# Side chains at a minibinder's interface with a nucleotidyl transferase domain

The target was a polymerase nucleotidyl transferase domain-containing protein from Halanaerobium, possibly a single domain of it.

Target sequence: MTGQEIIEFLQSNRSILNRFGIKSIALFGSYVSGQANNNSDIDLLVEFKEGEKTFDNYMDLKFYLEDNLNKDVDLVIKDALKEELKEDILGSAKYAQA

Starting minibinder, 85 residues: SNEKKRMIKLLEDYAEQMHPLVTNDARKRLGLSLKDGKAMADSILGKTMARAFNTLVGKGPTAKQIRKEFVKSLFEILESEIAKQ

The two are predicted to dock like this:
Amino acid sequence: MTGQEIIEFLQSNRSILNRFGIKSIALFGSYVSGQANNNSDIDLLVEFKEGEKTFDNYMDLKFYLEDNLNKDVDLVIKDALKEELKEDILGSAKYAQA
Amino acid sequence: SNEKKRMIKLLEDYAEQMHPLVTNDARKRLGLSLKDGKAMADSILGKTMARAFNTLVGKGPTAKQIRKEFVKSLFEILESEIAKQ
């Protein structure tokens, strides 16, 4: 599974993903850089809508993605992203269109 | 040791990230005030950090392994604590 196939999945399923309360979702990390291997987690950057930032929504989204992609998913919450990582992650992240 | 300090710092960072999410869960699922929701989140996240640390200490875990153990522990502890109420 390639980074582009992951992005296409996110875009094709955006209406379903929105039910988990997300405002945005983006791919970053090894699947964007081309460094991913068979053991690589899928790194996703997410924002939740106001009032939707709950651990239930976080875990339900994580489980849905893992079940459909057959890979471990690491969800990073955008507004909790450390300052020293922002430039690299935000500069390379590939957003699924709404 | 430097490994232990690194693990603690990473676990603290993850707990800070999850604190508003856990607070919101406690408030919504149990009808708690903001103050009581934050207090419950503090307790749950403290237990989560301790469990993840004890599971991984001495094993040389990567940052991703620490995050995975933290999220797993948080899921288990949060569900257990909500069920007790």

The site on the target included a helical hydrophobic patch of Phe55, Tyr58, Met59 and Phe63, and a strand running from Asp74 to Ile77. Around these lay charged target residues, among them Asp41, Asp43, Asp56, Asp72, Lys53 and Lys82. The binder faced this surface with helices 1 and 3.

All structures and binding effects described here were computed, not measured, and remain predictions however plausible they seem. Each mutant was made from the running best binder and compared with it.

## The hydrophobic patch and its edge

The mutant p.Met18Gln + p.Lys38Glu was predicted to be strongly deleterious. Met18 on helix 1 had rested against target Phe55 and Tyr58, whereas Lys38 on helix 2 had no lasting target contact. The mutant could not be placed reliably on the target. A polar amide facing aromatic rings was the likelier cause, although neither substitution was tested alone.

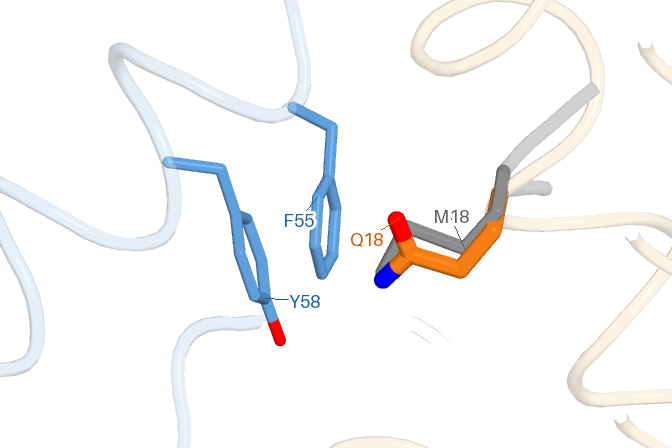
Binder substitution p.Met18Gln, with the old side chain gray, the new one orange, and target Phe55 and Tyr58 blue. Each close-up shows one of several predicted models, with close polar atoms joined by dashes; the text counts only contacts that most of the models share.

On helix 3, p.Phe75Leu was predicted to be neutral and was not kept. Leucine reached target Phe55, Met59 and Phe63 just as phenylalanine had, and binder Gln17 gained a hydrogen bond to the backbone of target Ile77. An aliphatic side chain apparently served as well as a ring.

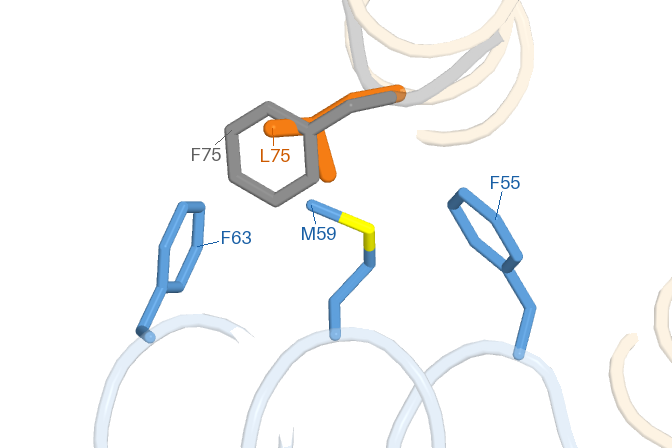
Binder substitution p.Phe75Leu beside target Phe55, Met59 and Phe63.

With p.Asp25Asn + p.Lys64Arg, predicted affinity fell sharply. Asp25 on helix 1 had touched target Thr54 and Phe55 and hydrogen-bonded to the backbone of Phe55 and Asp56, close to the latter's negative charge. Lys64 on helix 3 had formed salt bridges with target Asp43 and Asp74. The mutant yielded no dependable model of the complex, so the cause remained unclear.

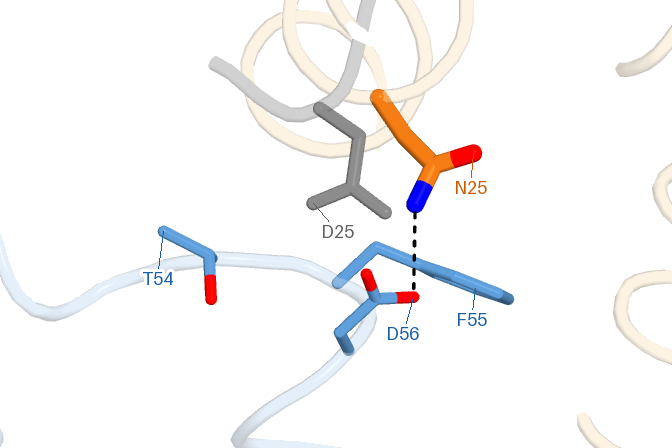
Binder substitution p.Asp25Asn beside target Thr54, Phe55 and Asp56.

The helix 1 substitution p.Pro20Glu came out ahead in the prediction, and this mutant became the running best. Proline had only grazed target Lys53, whereas glutamate formed a salt bridge with it. The charge pairing probably helped, and removing a proline may also have steadied the helix.

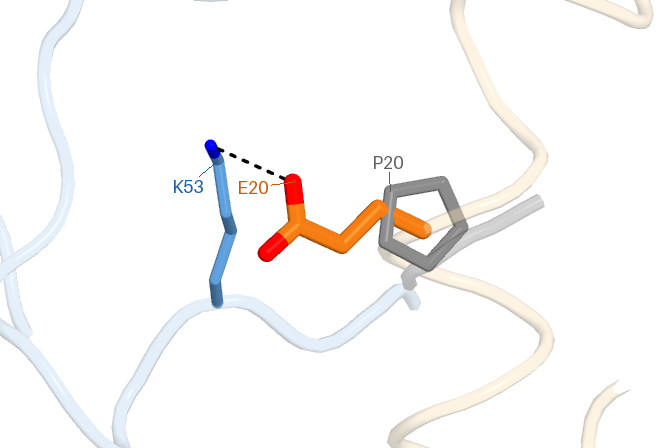
Binder substitution p.Pro20Glu beside target Lys53.

With p.Asp25Thr, predicted affinity rose sharply, and the substitution was carried forward. Of aspartate's contacts, threonine retained only the hydrogen bond to the backbone of target Phe55, but it brought no negative charge near target Asp56. Relief of repulsion plausibly contributed. Asparagine had also removed the charge, however, so either threonine's shape mattered too or the accompanying p.Lys64Arg had harmed that earlier mutant.

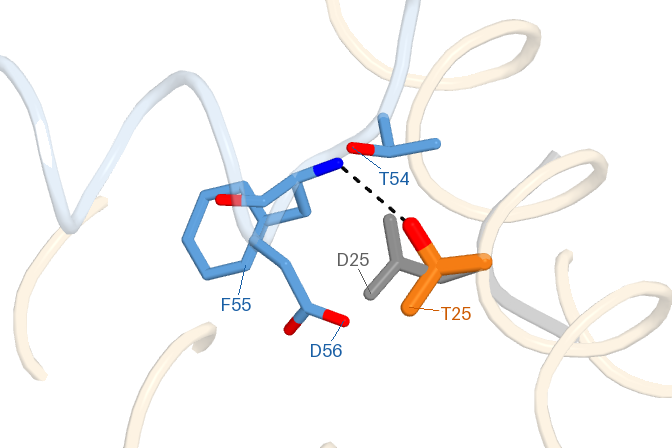
Binder substitution p.Asp25Thr with target Thr54, Phe55 and Asp56.

## The polar rim

The charge reversal p.Glu79Lys on helix 3 left predicted affinity about the same and was set aside. Glutamate had also lain near target Asp56, while lysine found no steady partner. Any repulsion at this position seemed to cost little.

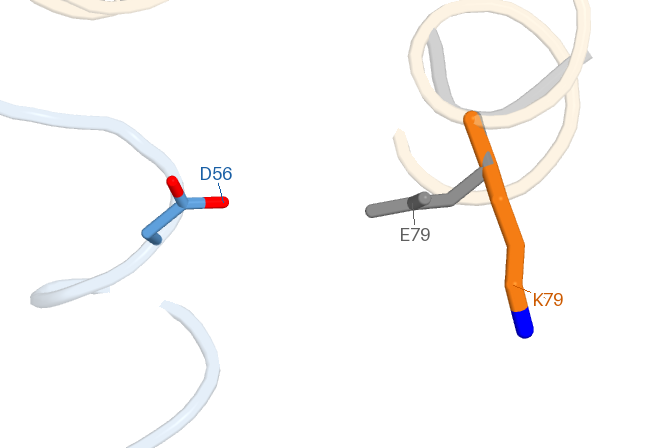
Binder substitution p.Glu79Lys with target Asp56.

The mutant p.Asn24Gln underperformed in silico. Asparagine on helix 1 had hydrogen-bonded to the backbone of target Lys53, but glutamine merely brushed Lys53 and Thr54. Binder Glu20 gained packing against that lysine, yet the extra methylene had probably carried the amide out of bonding position.

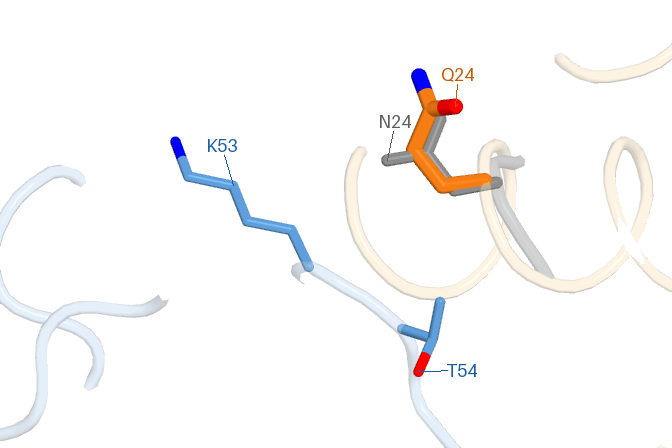
Binder substitution p.Asn24Gln beside target Lys53 and Thr54.

Next, p.Lys64Asn was predicted to destabilize the complex. In the running best, the lysine lay against target Asp41 and formed a salt bridge with Asp43, whereas asparagine offered only a hydrogen bond to Asp41. A short, neutral side chain seemed less suited to this acidic area.

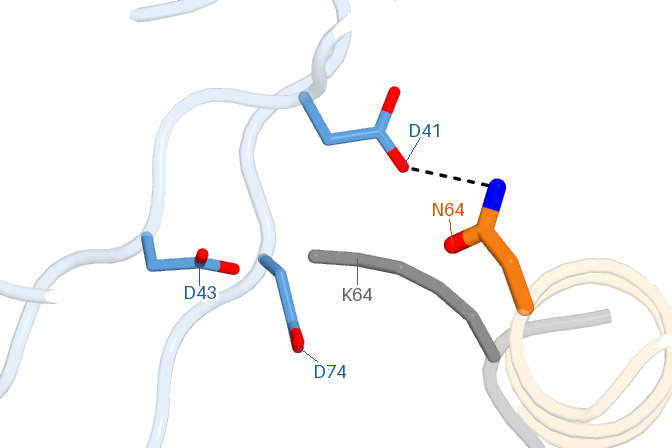
Binder substitution p.Lys64Asn with target Asp41, Asp43 and Asp74.

The pair p.Asp13Glu + p.Thr48Val came out level in the prediction and was not retained. Either acid at position 13 on helix 1 touched target Lys82 and formed a salt bridge with it. Position 48 on helix 2 had no persistent target contact before or after.

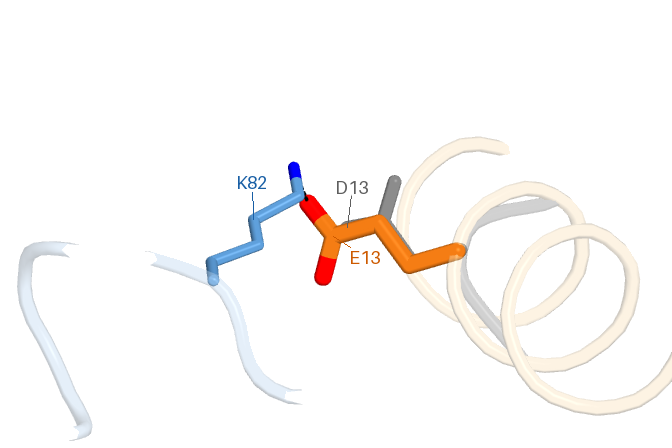
Binder substitution p.Asp13Glu beside target Lys82.

## Around the target's Tyr58 and Ile77

The mutant p.Leu21Val + p.Val71Met came out far behind in the prediction. Leu21 on helix 1 had spanned target Lys53, Thr54, Phe55, Tyr58 and Ile77, and the shorter valine no longer reached Tyr58 or Ile77. On helix 3, position 71 exchanged target Met59 for Phe55 and Tyr58. Lost leucine packing was a plausible cause, but the methionine could have contributed.

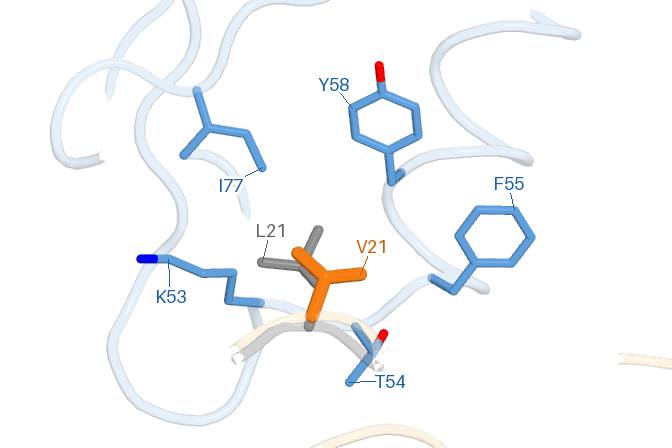
Binder substitution p.Leu21Val among target Lys53, Thr54, Phe55, Tyr58 and Ile77.

On helix 1, p.Glu16Lys was predicted to be neutral, leaving the running best unchanged. The glutamate's salt bridge to target Lys82 disappeared, and lysine made no lasting contact. That bridge seemed dispensable, perhaps because binder Asp13 already paired with the same lysine.

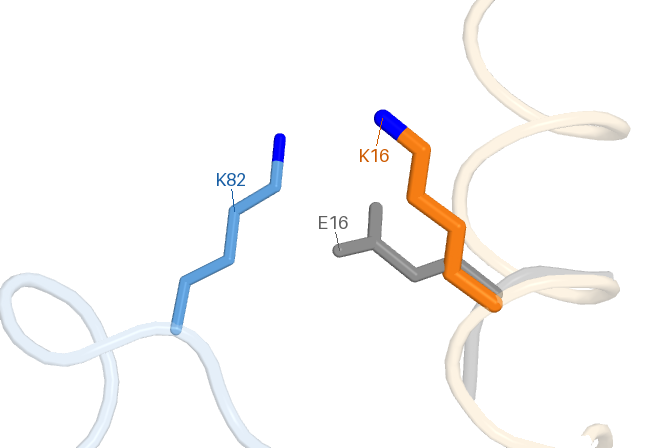
Binder substitution p.Glu16Lys with target Lys82.

The combination p.Met18Ala + p.Lys68Arg was predicted to destabilize the complex greatly. Alanine lost the methionine's contacts with target Phe55, Tyr58 and Ile77. On helix 3, arginine kept the lysine's salt bridge to target Asp41 but not the one to Asp72. Both mutants replacing Met18 thus fared badly, suggesting a need for hydrophobic bulk there, although neither isolated the position.

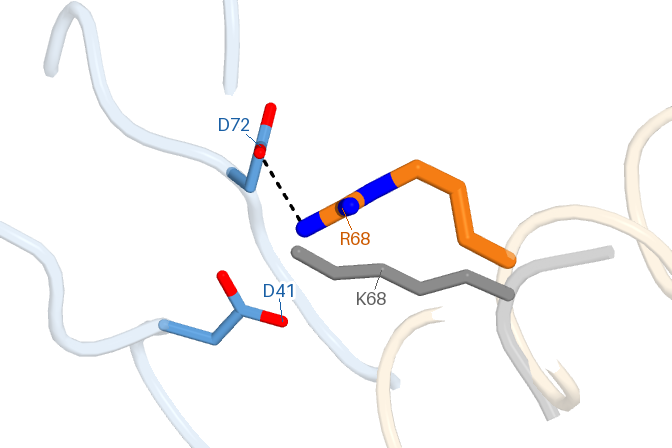
Binder substitution p.Lys68Arg with target Asp41 and Asp72.

The mutant p.Gln17Glu + p.Val71Ile outperformed the running best in silico and took its place. Gln17 on helix 1 had touched target Ala80; glutamate kept that contact, reached Ile77 and hydrogen-bonded to its backbone. Isoleucine preserved the valine's contact with target Met59 and added Tyr58. Either substitution, or both, could have supplied the gain.

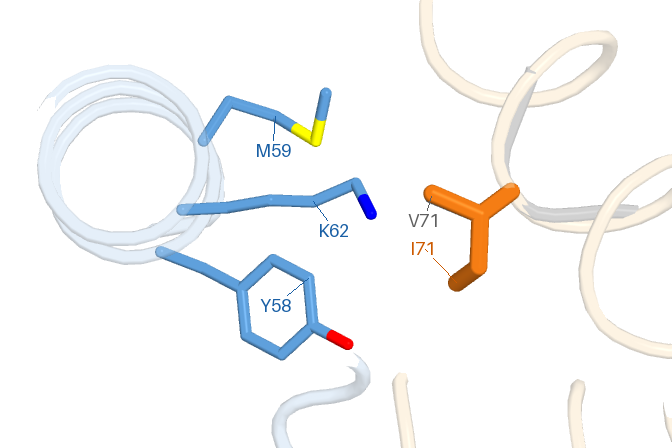
Binder substitution p.Val71Ile with target Tyr58, Met59 and Lys62.

## The target's strand and neighboring helix

On helix 3, p.Arg67Phe was predicted to be highly deleterious. Arginine had lain against target Asp74, formed a salt bridge with it and hydrogen-bonded to the backbone of Leu75. Phenylalanine, with neither charge nor a side-chain donor, kept only the packing. A new bridge from binder Lys64 to target Asp74 apparently could not compensate.

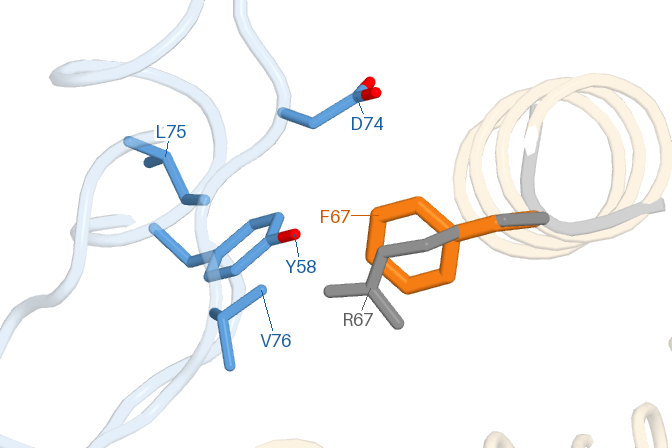
Binder substitution p.Arg67Phe with target Tyr58, Asp74, Leu75 and Val76.

With p.Leu74Phe, also on helix 3, predicted affinity fell steeply. Leucine had nestled against target Phe55, but the new ring made no steady target contact, and binder Met18 lost touch with target Phe55 and Ile77. The larger, stiffer side chain probably fitted poorly and disturbed nearby packing.

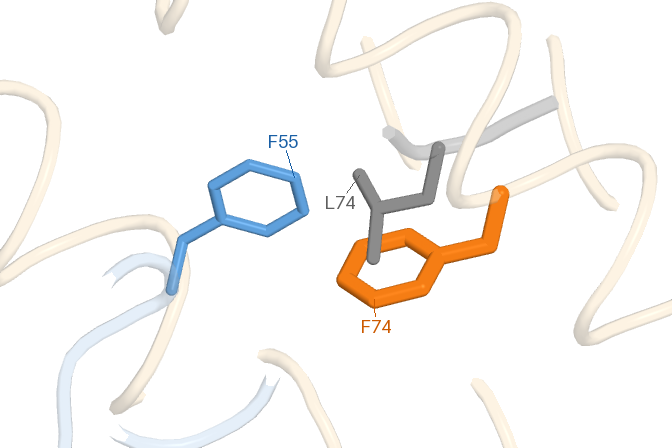
Binder substitution p.Leu74Phe with target Phe55.

The pair p.Asp13Glu + p.Glu17Tyr underperformed by a wide margin in silico. Glu13 kept the salt bridge to target Lys82 but lost its packing there. Tyrosine retained the glutamate's contacts with target Ile77 and Ala80 and gained a hydrogen bond to the backbone of target Leu75, while binder Arg67 lost its own bond to that backbone. Since p.Asp13Glu had been tolerated in another pairing, suspicion fell on tyrosine displacing the arginine, though this was not isolated.

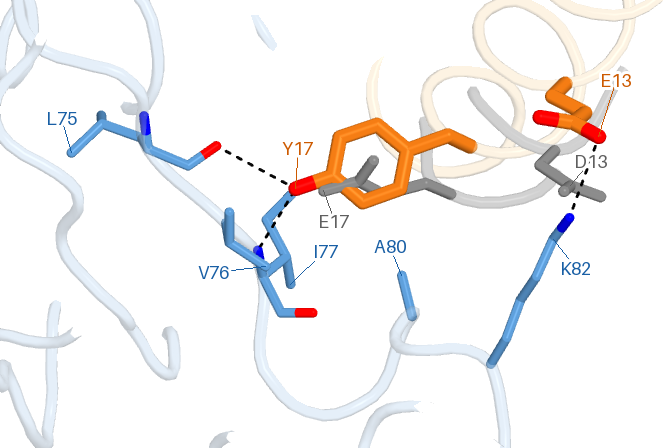
Binder substitutions p.Asp13Glu + p.Glu17Tyr with target Leu75, Val76, Ile77, Ala80 and Lys82.

## The whole interface

The best design of the series carried p.Gln17Glu + p.Pro20Glu + p.Asp25Thr + p.Val71Ile and came out far ahead of the start in the prediction, with a confidently modelled interface.

Final sequence: SNEKKRMIKLLEDYAEEMHELVTNTARKRLGLSLKDGKAMADSILGKTMARAFNTLVGKGPTAKQIRKEFIKSLFEILESEIAKQ

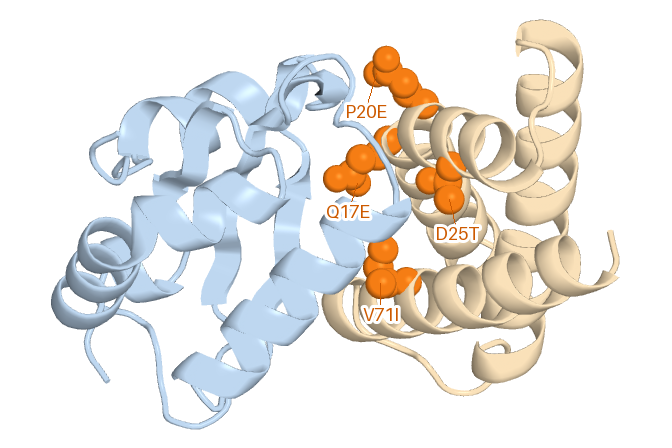
The final complex, with the target pale blue, the binder pale orange and the side chains that differ from the start as orange spheres.

The predictions favored a closely fitted hydrophobic face, in which binder Met18, Leu21, Ile71, Leu74, Phe75 and Leu78 covered the target's patch around Phe55 and Tyr58. Position 75 accepted leucine, but a ring at 74 was disfavored, as were the paired mutants that shortened Leu21 or made position 18 small or polar.

Around that face, they favored binder Lys64 and Arg67 opposite the target's aspartates, with Lys68 retained alongside, and Glu20 opposite target Lys53. Binder Glu17, Asn24 and Thr25 supplied hydrogen bonds to the target backbone, while the charge at binder positions 16 and 79 mattered little. The predictions argued against proline at 20, a longer amide at 24, aspartate at 25, loss of positive charge at 64 or 67, and probably a bulky aromatic side chain at 17.